The starting design was an 87-residue minibinder that lay against a PLAT domain-containing protein from Gammaproteobacteria, touching it mainly through two helices and a C-terminal tail.

Target sequence: MQFTHSHYIGTGVNHDNEQFEGKLTISNLSSTGTQSMHYICQRISDGEKVHEELALLTTNENGDKTLHLHMEELPSITIHTLATHDDALWTYSYTGTGQLEGFNSELVFEWNERKVKYLHRWAVNDEVSDKSWCLLEPVNVPDTDVSLSLTLSNNQ

Starting design: KKYTPKQLLKKWIRAMRRRAAREPGSASAFDMIKSMSPEELKENFKEFLKEMKENGVDITEDDEDDALEALEKAIDEGTLIFVDLSQ

On the binder's first helix, K6 and K10 formed salt bridges with target D16, K11 paired with target E48, and Q7 hydrogen-bonded to target E18. On the second helix, F30 rested on target L74, P75 and L100. The tail laid F82 and L85 on a hydrophobic patch around target L74 and F103, with binder D84 close to the like-charged target E73.

All structures and binding outcomes here were computed, and none was measured. Each mutant was compared with the template, meaning the best design up to that point.

Mutant 1 combined Q7N, at the helix residue bonded to target E18, with S86G, at a tail residue that shared a backbone hydrogen bond with target H15. Predicted binding was essentially unchanged, so the template stayed. N7 still reached E18, and G86 made a backbone bond to target H51, suggesting that this pose could accommodate both shorter residues.

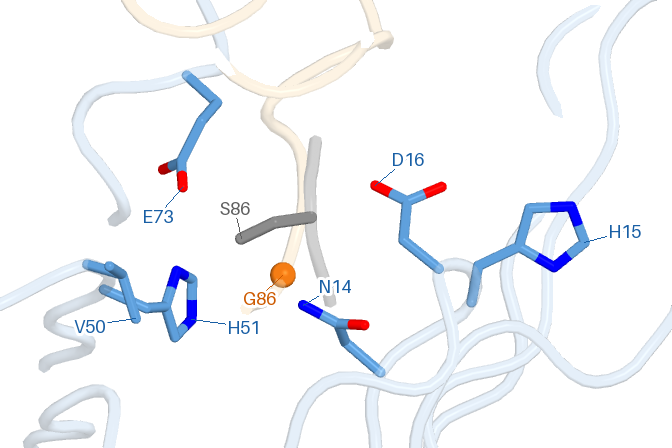
S86G near target H15 and H51, with the old side chain in gray, the new one in orange and target residues in blue. Only one of the repeated predictions is pictured each time, with dashes for its possible hydrogen bonds; some don't hold up in repeat predictions, and the text doesn't count them.

Mutant 2 carried K10L and S86L, replacing the lysine paired with target D16 and the serine whose backbone met target H15. It was a poorer predicted binder. The model could not place it reliably on the target. Leucine cannot form a salt bridge, but without a trustworthy pose the loss could not be assigned to either mutation.

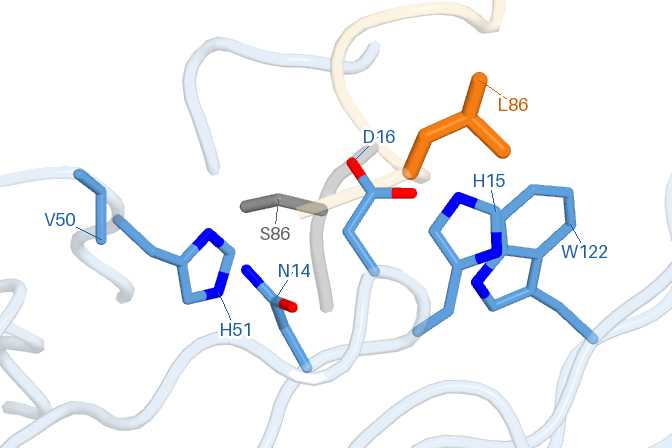
S86L with target H15, V50, H51 and W122.

Mutant 3 paired I13M, at a first-helix position with no consistent target contact, with F82Y, whose phenylalanine sat on target L74, L100, F103 and V124. It was a better predicted binder and became the template. Y82 covered the same patch, M13 made no lasting contact, and binder Q87 gained packing against target S132. Tyrosine preserves the aromatic ring, but the contacts did not explain the gain or show which mutation supplied it.

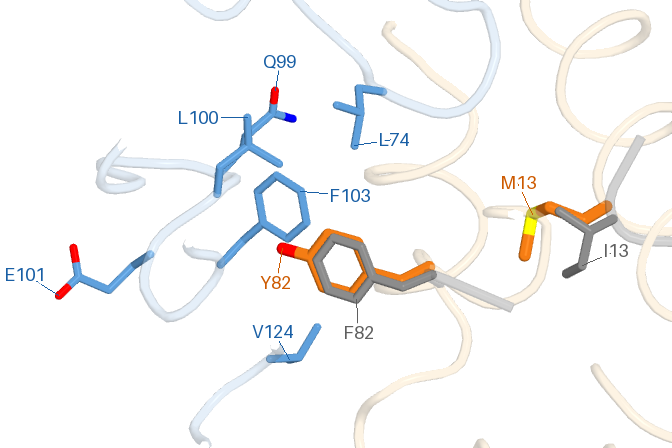
F82Y and I13M, with target L74, L100, F103 and V124.

Mutant 4 was D84G, removing the tail aspartate that pressed against target E73. Predicted binding was much stronger, and this became the template, with M13 and Y82 retained. G84 only grazed E73. Taking a negative charge away from a glutamate probably relieved repulsion, and glycine's flexibility may have helped the tail settle. The first helix also changed partners: binder K10 added a salt bridge to target E18, while binder R14 gave up target E73 for the backbone of target K49.

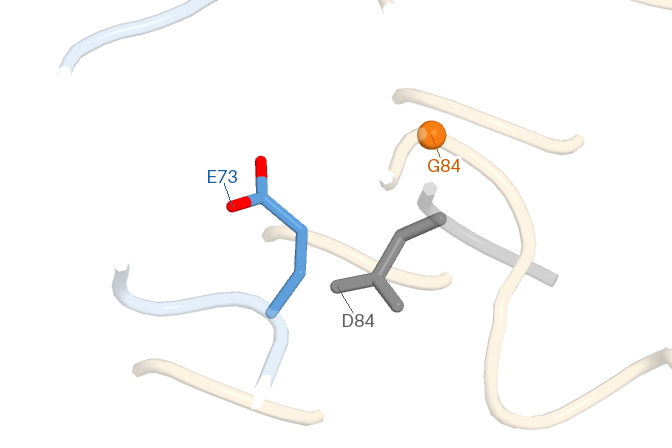
D84G beside target E73.

Mutant 5 joined A27T, in a loop with no regular target contact, to S86G. In this template, S86 hydrogen-bonded to target H120 and W122 and packed against H120 and K131. The pair was predicted to be harmful. T27 found no partner, and G86 made only a backbone bond to target S132. Unlike in the starting pose, the serine side chain now seemed to have a job that glycine could not do.

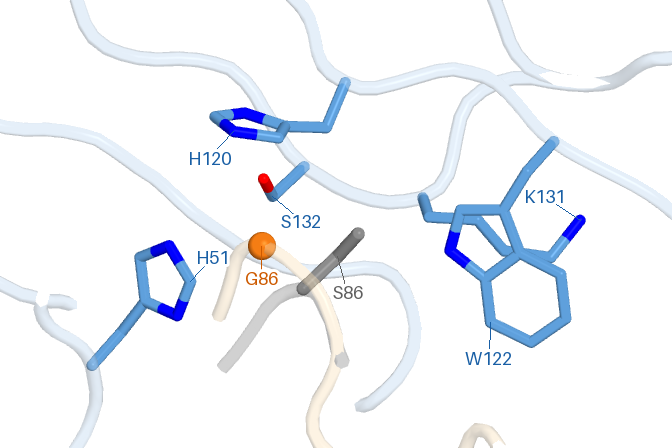
S86G with target H120, W122, K131 and S132.

Mutant 6 combined D31A, which removed a second-helix hydrogen bond to target Q99, with S86G, at the serine held by target H120 and W122. This was a much poorer predicted binder. A31 had no stable contact, and G86 again bonded only to target S132. Losing polar anchors at separate parts of the interface probably added up.

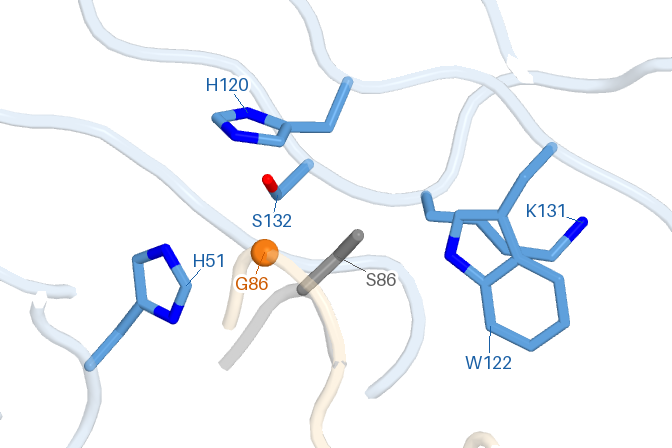
S86G near target H120, W122 and S132.

Mutant 7, S26P, altered a binder loop residue that had no persistent target contact. It was predicted to be harmless, though no improvement, and was not kept. P26 also stayed clear of the target, and the loop apparently tolerated proline's restricted backbone.

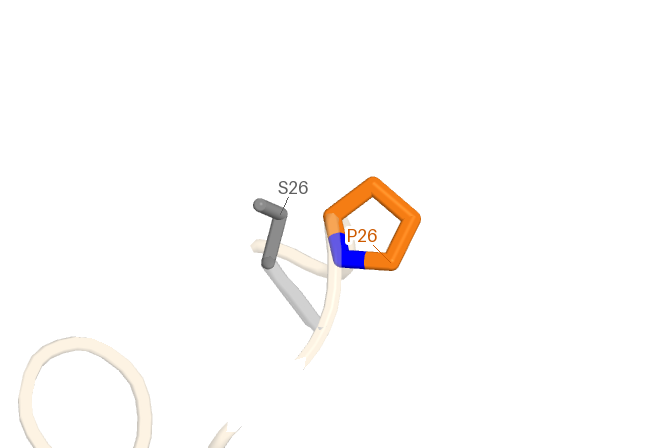
S26P, with no target residue close enough to be drawn.

Mutant 8 made S86G alone, at the serine contacting target H120, W122 and K131. Predicted binding was weaker. G86 traded those contacts for the backbone bond to target S132, and neighboring binder Q87 lost its packing on target C41 and V50. S86G could therefore account for mutant 5 by itself, while the larger drop in mutant 6 suggested an extra cost from D31A.

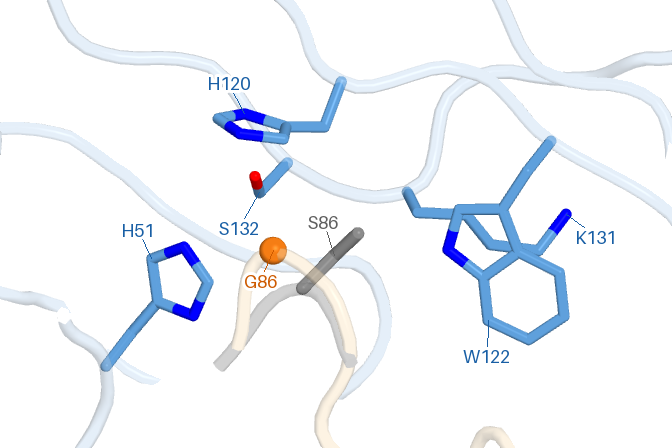
S86G beside target H51, H120, W122 and K131.

Mutant 9 carried K11R, at the lysine paired with target E48, and F45L, at a third-helix residue without steady target contact. The result was a poorer predicted binder. R11 switched to target E18 and D46, which brought it against the positive target R43, while L45 remained off the interface. Charge repulsion was one plausible cause, and altered packing within the binder was another.

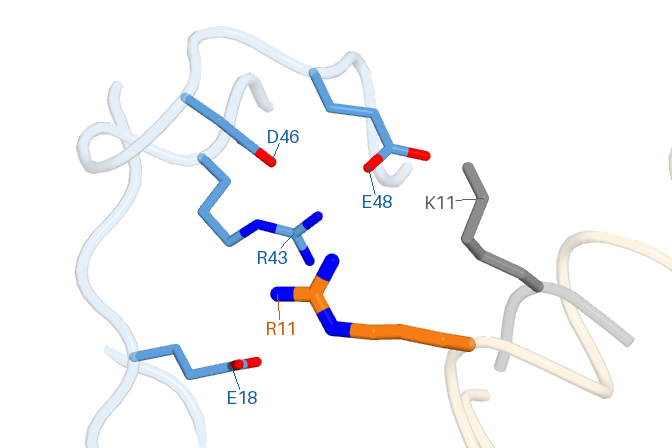
K11R among target E18, R43, D46 and E48.

Mutant 10 tested K11R by itself, again replacing the partner of target E48. Predicted binding stayed about level, and the template was retained. R11 kept the E48 salt bridge without a close approach to target R43. Either positive residue seemed adequate in that arrangement, hinting that F45L had contributed to the previous loss.

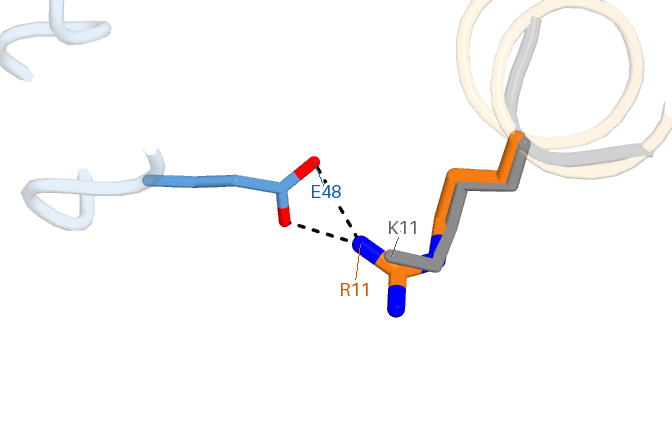
K11R next to target E48.

Mutant 11 put S26P, in the loop away from the target, together with S86G, at the serine bonded to target H120 and W122. Predicted binding came out weaker. P26 made no regular contact, G86 bonded to target S132, and binder Q87 lost its own bond to S132. Given the single mutants, the missing serine was the likely cause.

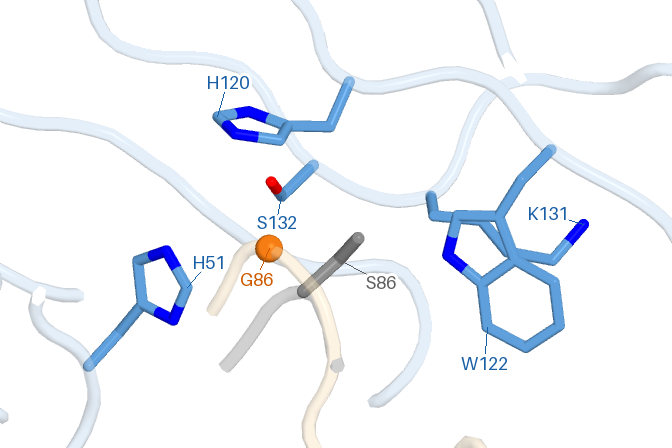
S86G with target H120, W122 and S132.

Mutant 12 was R17N, shortening a first-helix arginine that lay across target E72 and E73. The mutation was predicted to be harmful. N17 bonded to the E72 backbone and touched target P75, but binder K10 lost target E18 and binder R14 lost target K49. A long, positive side chain probably suited this acidic loop better and helped position the helix.

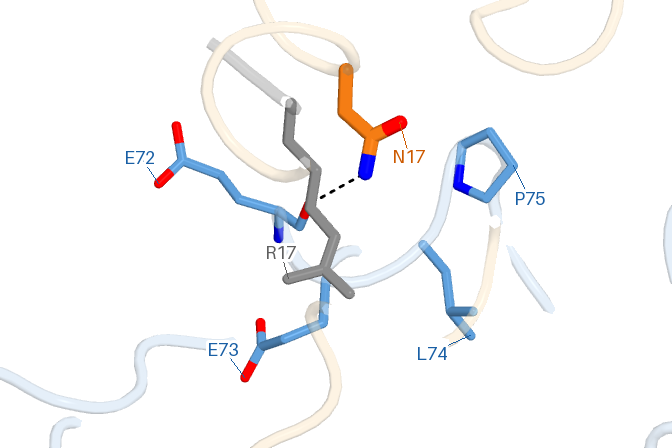
R17N with target E72, E73 and P75.

Mutant 13, L85N, replaced the tail leucine nestled among target M71, E73, L74, F103 and W122. Predicted binding was far weaker. N85 kept only E73 and W122, and binder S86 lost its bond to target H120. A polar amide was probably a poor substitute in such a greasy site, despite new backbone bonds farther along the tail.

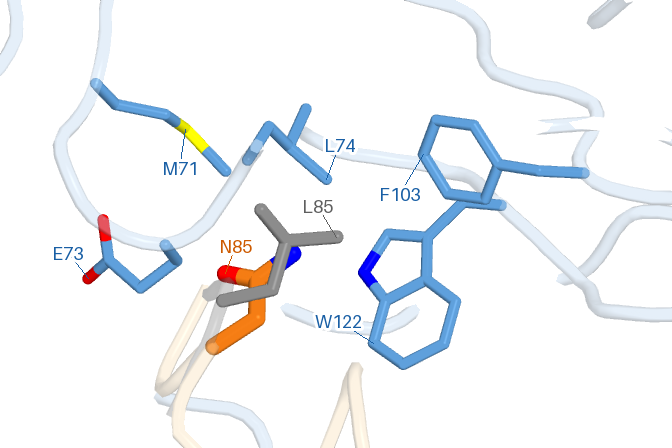
L85N among target M71, E73, L74, F103 and W122.

Mutant 14 was K10R, at the first-helix lysine bridging target D16 and E18. It was a much poorer predicted binder. R10 kept both salt bridges but came close to target R43, and binder S86 lost its bond to target H120. The larger guanidinium group may have been unable to reach the acids without also meeting that positive neighbor.

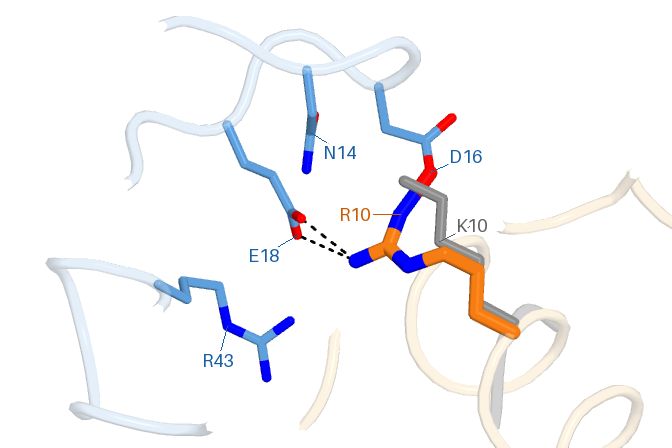
K10R with target D16, E18 and R43.

Mutant 15 combined S26P and A27T, at adjacent loop positions that both lacked stable target contacts. Together they were predicted to be harmless, but offered no reason to change the template. Neither new residue engaged the target, which probably explained the tolerance.

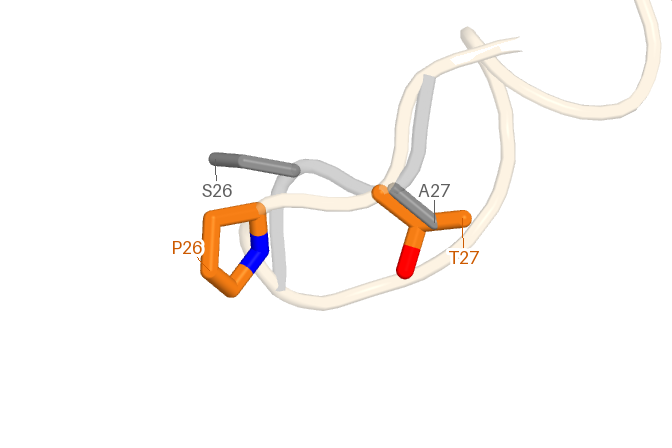
S26P and A27T, with no target residue near enough to be drawn.

Mutant 16 paired R17P, at the arginine lying on target E72 and E73, with I81M, at a tail residue that only brushed E73. Predicted binding was much weaker. P17 lost steady contact with the target, M81 remained marginal, and binder K10 and R14 lost their links to target E18 and K49, respectively. Proline disrupts helical hydrogen bonding, making it the likelier culprit, although the mutations were not separated.

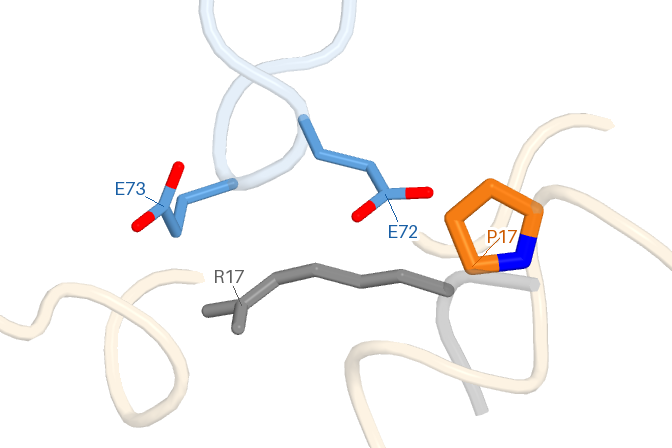
R17P beside target E72 and E73.

Mutant 17 combined K11R, at the partner of target E48, with A27T in the noncontacting loop. This gave a poorer predicted binder. R11 held E48 but also approached target R43, while T27 stayed off the target. Both mutations had been tolerated in other mutants, so repulsion from R43 was a plausible reason, though the contacts did not explain why the arginine moved.

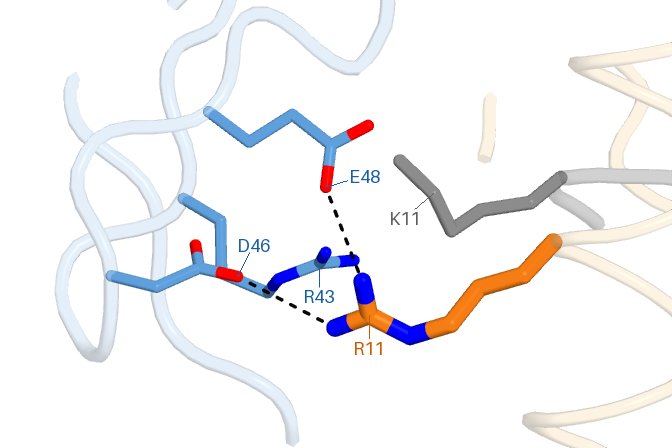
K11R with target R43, D46 and E48.

Mutant 18 was L85Q, at the leucine packed against target M71, E73, L74, F103 and W122. It was predicted to be very harmful. Q85 retained most of those neighbors and hydrogen-bonded to W122, but lost L74, and binder S86 let go of target H120 and K131. As with asparagine, the cost of burying an amide probably outweighed any new hydrogen bond.

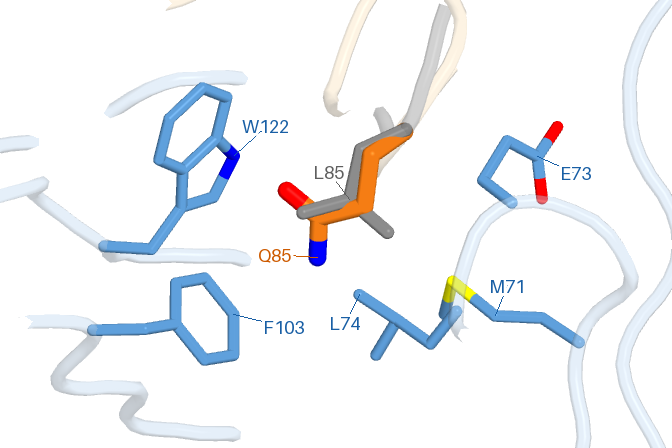
L85Q against target M71, L74, F103 and W122.

The best design overall was mutant 4, carrying I13M, F82Y and D84G. It was a far better predicted binder than the start, with a confidently modelled interface.

Final design: KKYTPKQLLKKWMRAMRRRAAREPGSASAFDMIKSMSPEELKENFKEFLKEMKENGVDITEDDEDDALEALEKAIDEGTLIYVGLSQ

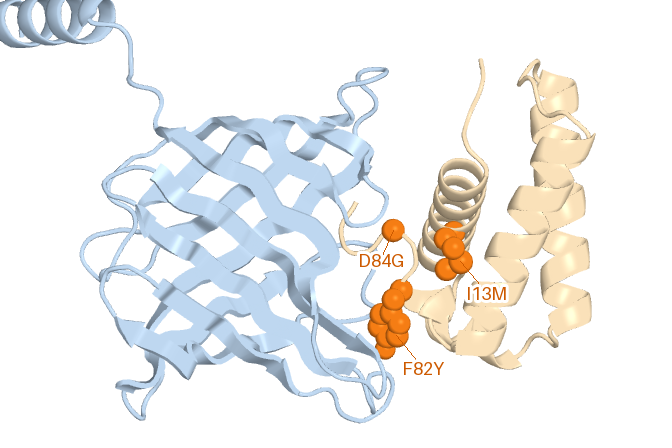
The final complex, with the target in pale blue, the binder in pale orange and the side chains that differ from the start as orange spheres.

For this target, the predictions favored a hydrophobic center with well-placed polar contacts around it. Binder F30, an aromatic residue at 82 and leucine at 85 covered the patch around target L74, L100, F103 and W122, although F30 itself was never varied. Once the tail had settled, serine was preferred to glycine at binder position 86, where it bonded to target H120 and W122. Binder D31 appeared to be a useful partner for target Q99.

Along the first helix, the predictions favored positive side chains facing the target's acids: lysine specifically at 10 for D16 and E18, lysine as the safer choice at 11 for E48, and arginine at 17 against E72 and E73. Binder loop positions 26 and 27 were tolerant but offered no gain. The things to avoid were an acid at binder position 84 beside target E73, a polar amide at 85, an arginine reaching toward target R43 and, probably, a proline in the first helix.